# A nanobody against a LexA repressor DNA-binding domain-containing protein

A leucine in a target loop forms the hub of this site, with five side chains of the starting nanobody gathered against it. The target is a LexA repressor DNA-binding domain-containing protein from Ruminococcus sp., possibly just one domain of it. All structures and outcomes here are computed, and none is measured.

Target: MELDKIDTQIVNTLIEYSNSNISPSMREIQKNTDCQSLSTIHKHCNSLAEKGILEKPDNQKRTIKLAKTKSRIIPLVNFEKYCKNFLDMDCILGFISWTPDRDEYEYPLFAVKATDDYNDIIHKNDIVIAENTFKDGKDYYIEEKQNKLYFTDKHSLKCIGRIISVIKYM

Starting nanobody: QVQLVESGGGLVQAGGSLRLSCAASGSLDSFLSVGWYRQAPGKERELVAAIRVPNDGLYYADSVKGRFTISRDNAKNTVYLQMNSLKPEDTAVYYCAAYDGELSIYYWGQGTQVTVSS

Predicted complex (target, then binder):
């Protein structure tokens, strides 16, 4: 899914707010974009709603949200440039649509594309969905080393996310 | 280079409390994560508690959950480990650590001894 810069900033804002089960105001959206005009933000949101990417019901405050009741739109993050903040435009390559196995996650979700074969589970071009947390699981974790992505079954300060799912391609 | 200086270790009776402090020479916001490791004699070093700096996500090892609390004070560039209900099994050298994700470097403190007597 490829969006222009302002649309990407809007969608990322909605992702962040939806992880907290809230909807932003139009001013909060505008503050998270490079756009200085609320009317331009409204125009972008209307266009995104016509495309089915978000829902903008009525002109009531805090009702705008991402479309699709079960699927989430998750940022696909570029780990060639290590980024501490997933809202950083330099880190977001795009977005994926993913249907979670449960309704709630405590921390924001993100995705990375595996650039190599790492183990028996994660192969090149797989999309790895992760929760941005240290929280324990029985699965693997994403860690950073020398500005590259690695996968491990051990906790350390290098961990940037807990792996939830792996999407296989070809 | 970043330096980490620990304080607050010592001898305490079982059931007691200690608070470890780790003062950083630079901003904590420059790290991916900060936390505390410990190493008992003859054992491997283990991660005890950690803060993921961008979103303040917390980690605790199962052996310390409910008893230890990690926190930070950005104004003082300091990380704390409040250790309550201490057990003899908590006896170890505790190391403050920080990981710089941009440089791919760990920074370590010198370690502070915590000894819990029966």
């Amino acid at each position: 899914m490829e969006l222009d810069k302002i649309d990407t900033q809007i969608v990322n804002t909605l992702i962040e707010y939806s992880n907290s089960n809230i909807s932003p105001s139009m001013r909060e959206i505008q503050k998270n974009t490079d756009c200085q005009s609320l009317s331009t933000i409204h125009k972008h949101c209307n266009s995104l709603a016509e495309k089915g990417i978000l829902e903008k019901p009525d002109n009531q405050k805090r009702t705008i949200k991402l479309a699709k009741t079960k699927s989430r739109i998750i940022p696909l993050v570029n780990f060639e440039k290590y980024c501490k903040n997933f809202l950083d435009m330099d880190c977001i390559l795009g977005f994926i649509s993913w249907t979670p196995d449960r309704d709630e996650y405590e921390y924001p979700l993100f995705a990375v594309k595996a650039t190599d074969d790492y183990n028996d589970i994660i192969h090149k071009n797989d999309i790895v969905i992760a929760e941005n947390t240290f929280k324990d699981g029985k699965d693997y974790y994403i860690e950073e080393k020398q500005n590259k992505l690695y996968f491990t079954d051990k906790h350390s300060l290098k961990c940037i996310g807990r792996i939830i799912s792996v999407i296989k391609y070809m | 280079q970043v330096q980490l200086v620990e304080s607050g270790g010592g001898l305490v009776q079982a059931g007691g409390s200690l608070r470890l402090s780790c003062a950083a020479s630079g901003s904590l916001d420059s790290f991916l994560s900060v936390g505390w490791y410990r190493q008992a004699p003859g054992k491997e070093r283990e991660l005890v508690a950690a803060i993921r700096v961008p979103n303040d996500g917390l980690y605790y090892a199962d052996s310390v959950k409910g008893r230890f609390t990690i926190s930070r004070d950005n104004a003082k560039n300091t990380v704390y480990l409040q250790m309550n209900s201490l057990k003899p099994e908590d006896t170890a050298v505790y190391y403050c650590a920080a990981y710089d994700g941009e440089l791919s470097i760990y920074y370590w403190g010198q370690g502070t001894q915590v000894t819990v007597s029966s």

Numbering is sequential along each chain, without an antibody scheme, which makes the hub L157. Every edit is to the binder, and each mutant is built on and compared with the template, the best design so far.

## The hub and the neighbouring target loops

D29's backbone hydrogen-bonds to target K84, and A97 grazes target L157. Following D29N and A97K, how does the binder compare with the template?

Result: It is predicted to bind worse, and no reliable pose emerges. A long, charged lysine may fit badly beside the hydrophobic hub, though neither edit is tested alone.

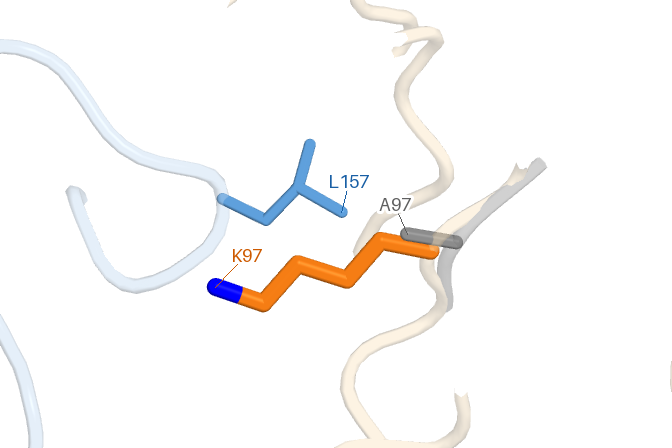
A97K beside target L157, overlaid on the template's pose, with old side chains gray, new ones orange and target residues blue throughout. Each close-up shows one of several predicted models, with close polar atoms joined by dashes; the text follows the consensus of the predictions, so the two can differ.

R52 hydrogen-bonds to target N132 and the C159 backbone and rests against F134 and I160, while binder Y106 lies on target L157 and K158. Is the R52Y, Y106L mutant worth pursuing?

Result: Yes, it is predicted to bind better and becomes the template. Y52 gives up the C159 bond but keeps the other contacts and adds packing against N132. L106 holds only L157. An aromatic ring plausibly suits the F134 and I160 patch better than a charge does.

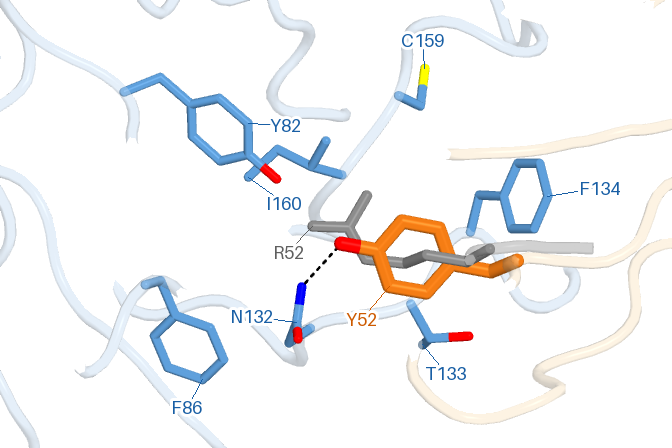
R52Y among target N132, F134 and I160.

S33 touches target F134 and L157 and hydrogen-bonds to the latter's backbone, while binder E102 skims target N147. What's the verdict on S33V with E102Y?

Result: Strongly unfavorable, with much weaker predicted binding and no dependable pose. Valine lacks serine's hydroxyl and may crowd the hub, but the tyrosine could also contribute.

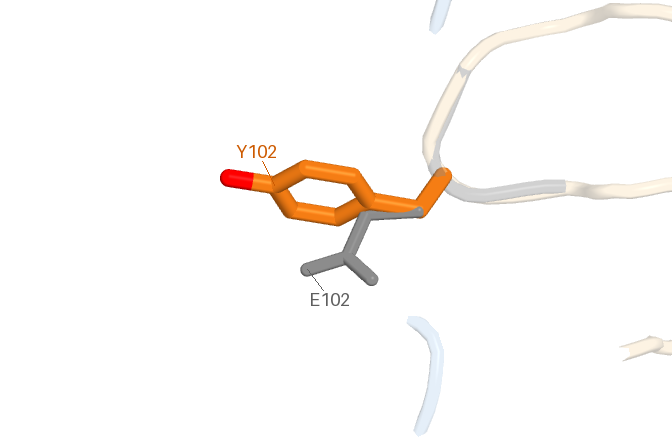
E102Y overlaid on the template's pose, with no target residue near enough to draw.

## CDR3 at the target strand

S30 brushes target K84. Binder Y99 hydrogen-bonds to the side chain and backbone of target E144 and leans on L157 and K158. How do S30D and Y99M change binding?

Result: They erode it in the prediction. D30 still only brushes K84, and M99 keeps the packing but loses both hydrogen bonds, the likely cost.

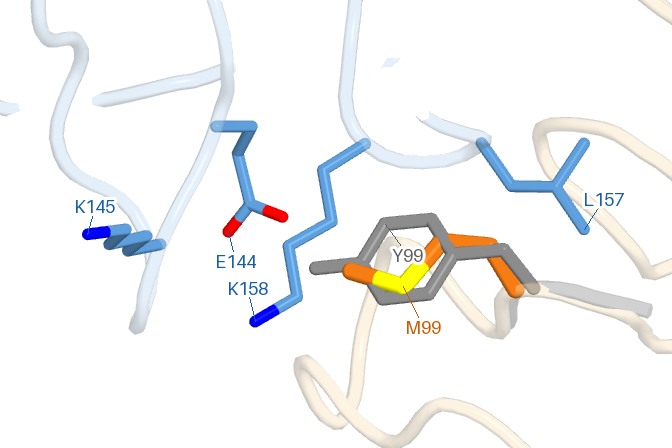
Y99M near target E144, L157 and K158.

D56 lightly touches target Y107, and binder Y99 again bridges target E144 and the hub. Is D56N with Y99I enhancing, neutral or detrimental?

Result: Severely detrimental to predicted affinity, leaving no trustworthy pose. Isoleucine cannot bond to E144 either, and its branched shape may replace the ring less well than flexible methionine.

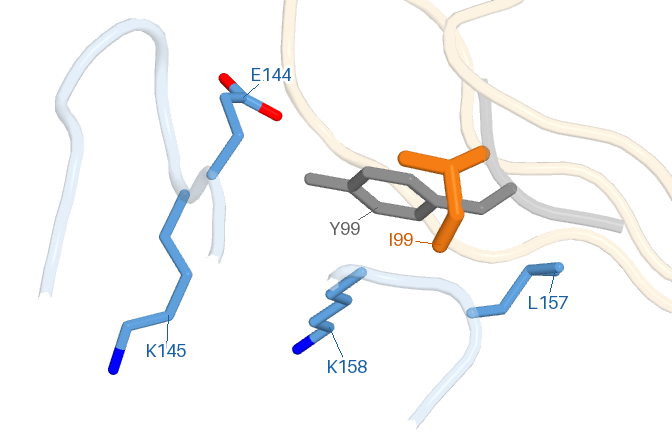
Y99I near target E144, L157 and K158.

## CDR1, CDR2 and the aromatic patches

N55 sits against target Y107 and hydrogen-bonds to the N132 backbone, while binder L106 touches target L157. Following N55H and L106Y, how does the binder compare?

Result: It is predicted to bind better, and both edits enter the template. H55 packs against Y107 and P108 and hydrogen-bonds to N132, while the restored Y106 regains K158. Both rings cover more surface, so either may supply the gain.

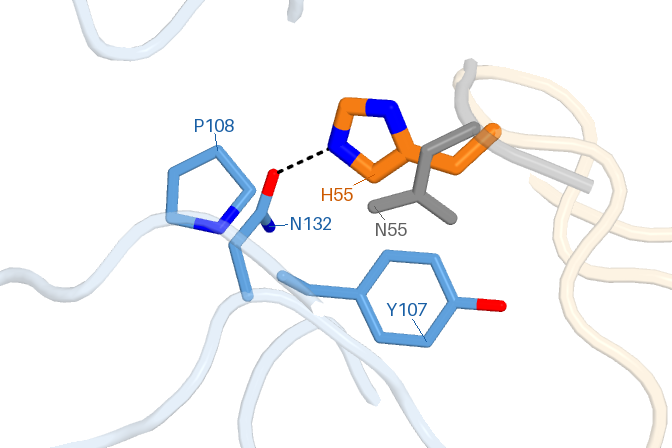
N55H with target Y107, P108 and N132.

Y59 rests on target F134, D136 and H155, and binder Y106 covers target L157 and K158. Is the Y59L, Y106V mutant worth pursuing?

Result: No, it is predicted to bind worse. L59 keeps its neighbours and adds K135, but V106 scarcely reaches K158, and binder S104 loses its bond to target E144. Valine is probably too short to cover the hub.

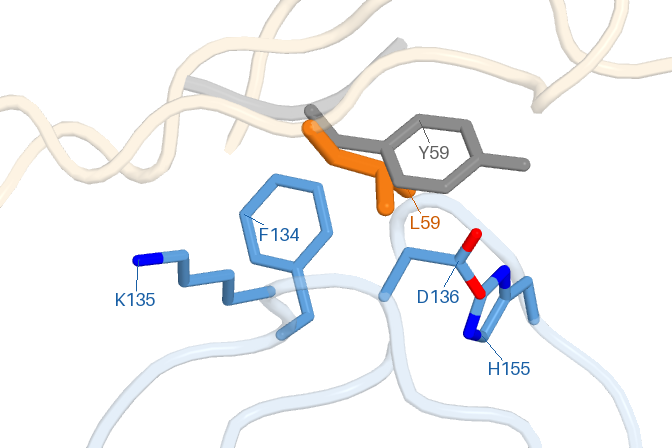
Y59L against target F134, K135, D136 and H155.

L32 contacts target K158 and I160, while binder L58 grazes target K135. What's the verdict on L32I with L58R?

Result: Favorable, with stronger predicted binding, so this becomes the template. I32 settles against Y82, E144 and I160, and R58 skims F134, K135 and D136. Binder S33 loses its bond to the target backbone. Isoleucine may fit better, or arginine may benefit from the nearby acidic D136.

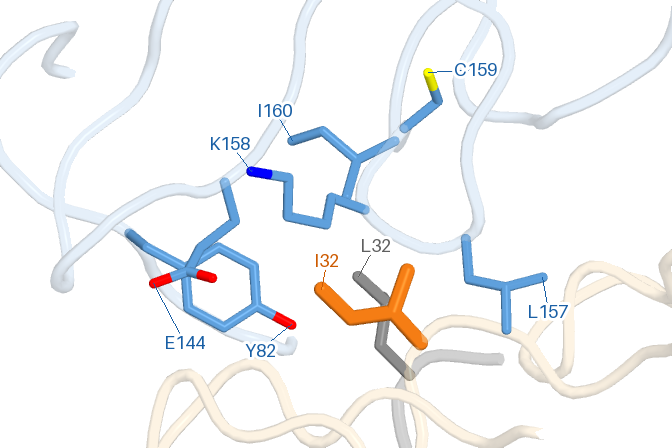
L32I among target Y82, E144, K158 and I160.

H55 lies against target Y107, P108 and N132, hydrogen-bonding to the last, and binder A98 just reaches target L157. How do H55Y and A98W change binding?

Result: They sharply erode it in the model. Y55 loses Y107 and the hydrogen bond, W98 finds no stable partner, and binder I32 leaves target I160. The added bulk seems to unsettle the fit.

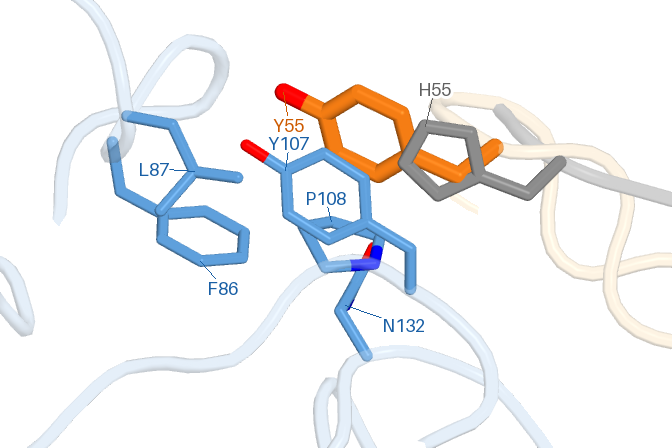
H55Y near target Y107, P108 and N132.

D56 grazes target Y107, and binder G101 grazes target Y82 and E144. How would you classify D56T with G101Y?

Result: Detrimental to predicted affinity. T56 has no lasting contact. Y101 packs widely, from Y82 to I160, and bonds to the L157 and C159 backbones, but the pose shifts and binder I32 loses target Y82 and I160. The new ring apparently displaces useful packing.

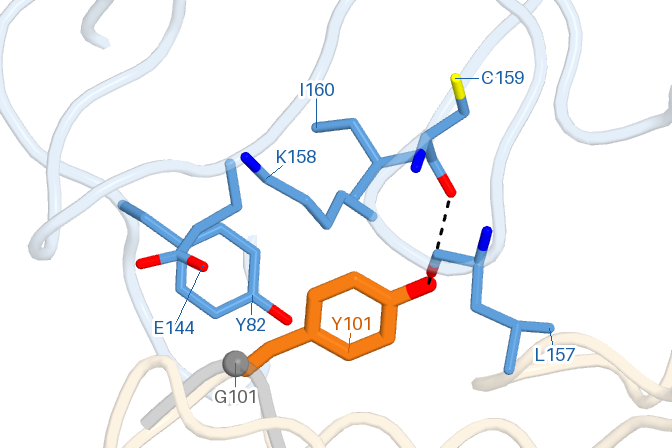
G101Y among target Y82, E144, L157, C159 and I160.

## The polar edge and the flanks of the hub

S33 touches target L157, while binder S104 hydrogen-bonds to target E144 and the backbones of Q146 and N147. Following S33Y and S104W, how does the binder compare?

Result: It is predicted to bind far worse, with no credible pose. Both serines probably occupy tight spaces, and tryptophan is unlikely to reproduce the bonds of S104.

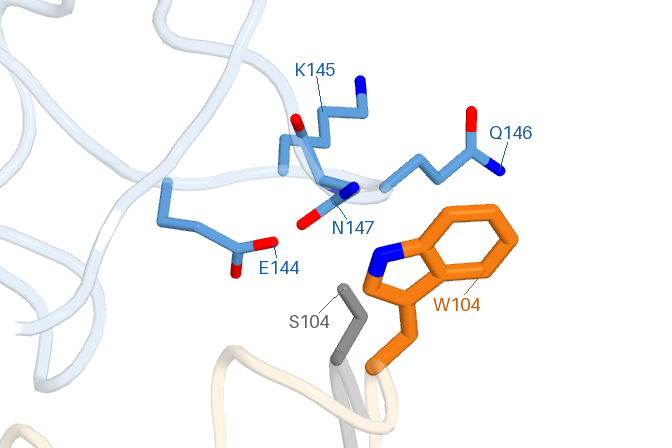
S104W overlaid on the template's pose by target E144, Q146 and N147.

I32 nestles against target Y82, E144 and I160, and binder S104 holds the same polar edge. Is the I32V, S104Y mutant worth pursuing?

Result: No, predicted binding is much worse and the pose is uncertain. Tyrosine carries its hydroxyl much farther out than serine, probably missing those partners, while valine may underfill its patch.

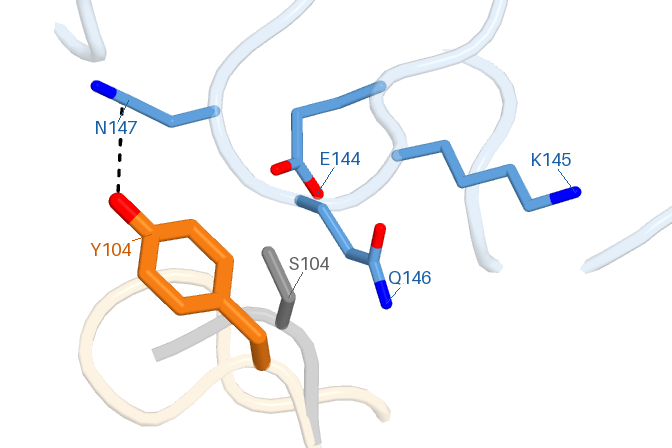
S104Y by target E144, Q146 and N147.

G35 skims target L157. Binder Y59 spans target F134, K135, D136 and H155, hydrogen-bonding to the histidine. What's the verdict on G35N with Y59E?

Result: Strongly unfavorable, with far weaker predicted binding and no settled pose. Glutamate would remove the ring and bring negative charge near D136, and asparagine may crowd the hub.

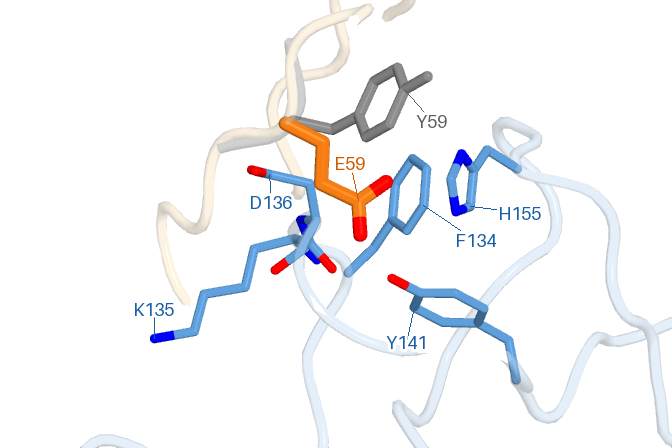
Y59E overlaid on the template's pose near target F134, D136 and H155.

Y59 covers target F134 to D136 and H155, while binder Y99 bonds to target E144 and touches L157 and K158. How do Y59L and Y99L change binding?

Result: They greatly erode predicted binding, and no reliable pose remains. Y59L allowed a pose in an earlier template, so suspicion falls more on losing Y99.

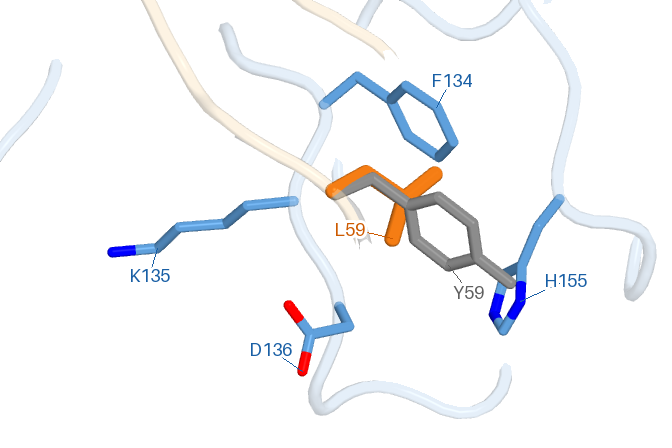
Y59L overlaid on the template's pose near target F134, D136 and H155.

S30 brushes target K84. Binder Y52 hydrogen-bonds to target N132 and packs against it, T133, F134 and I160. How would you classify S30N with Y52F?

Result: Neutral for predicted affinity, so the template stays. F52 keeps the packing without the hydrogen bond, and N30 bonds to K84 while binder D29 lets go of it. The ring may matter more than its hydroxyl, although the edits could offset each other.

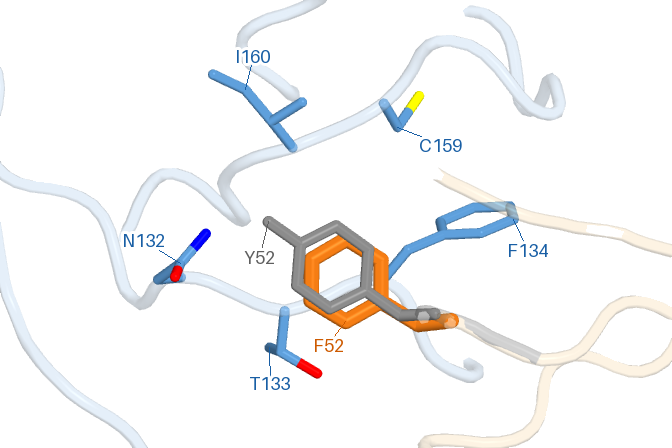
Y52F among target N132, T133, F134 and I160.

A97 grazes target L157, and binder Y99 links target E144 with L157 and K158. Following A97F and Y99I, how does the binder compare?

Result: It is predicted to bind far worse, without a convincing pose. The hydroxyl that reaches E144 is again missing, and phenylalanine may be too large beside the hub.

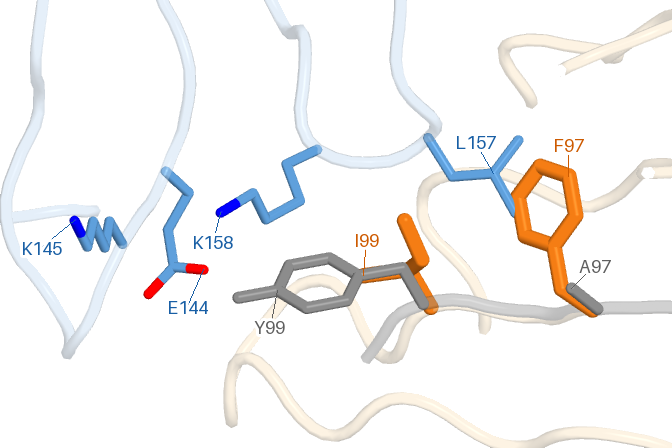
Y99I and A97F overlaid on the template's pose near target E144, L157 and K158.

## The whole interface

The best design carries L32I, R52Y, N55H and L58R, with Y106 back as it began. It is predicted to bind far better than the starting nanobody, through a confidently modelled interface.

Final nanobody: QVQLVESGGGLVQAGGSLRLSCAASGSLDSFISVGWYRQAPGKERELVAAIYVPHDGRYYADSVKGRFTISRDNAKNTVYLQMNSLKPEDTAVYYCAAYDGELSIYYWGQGTQVTVSS

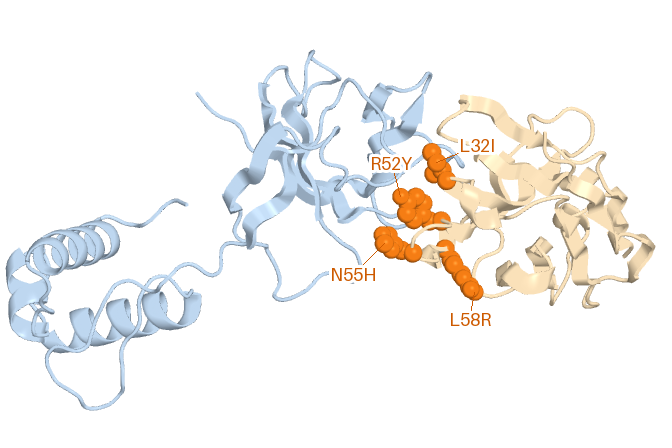
The final complex, with the target pale blue, the binder pale orange and side chains that differ from the start as orange spheres.

What does this target want? Since edits come in pairs, individual preferences are inferences. The predictions favor enclosing target L157 with binder Y37, L47, Y99 and Y106, next to a small S33. Target E144 is best met by the hydroxyls of Y99 and a compact S104.

Around target F134, the predictions favor aromatic rings at binder positions 52 and 59, with binder K65 pairing with target D136. Histidine at binder position 55 suits target Y107, P108 and N132, and isoleucine at 32 suits target Y82 and I160.

They disfavor mutants that replace Y99 with an aliphatic residue, shorten binder position 106 to valine, put an acid at 59, or add bulk at 33, 35, 97, 98, 101 or 104.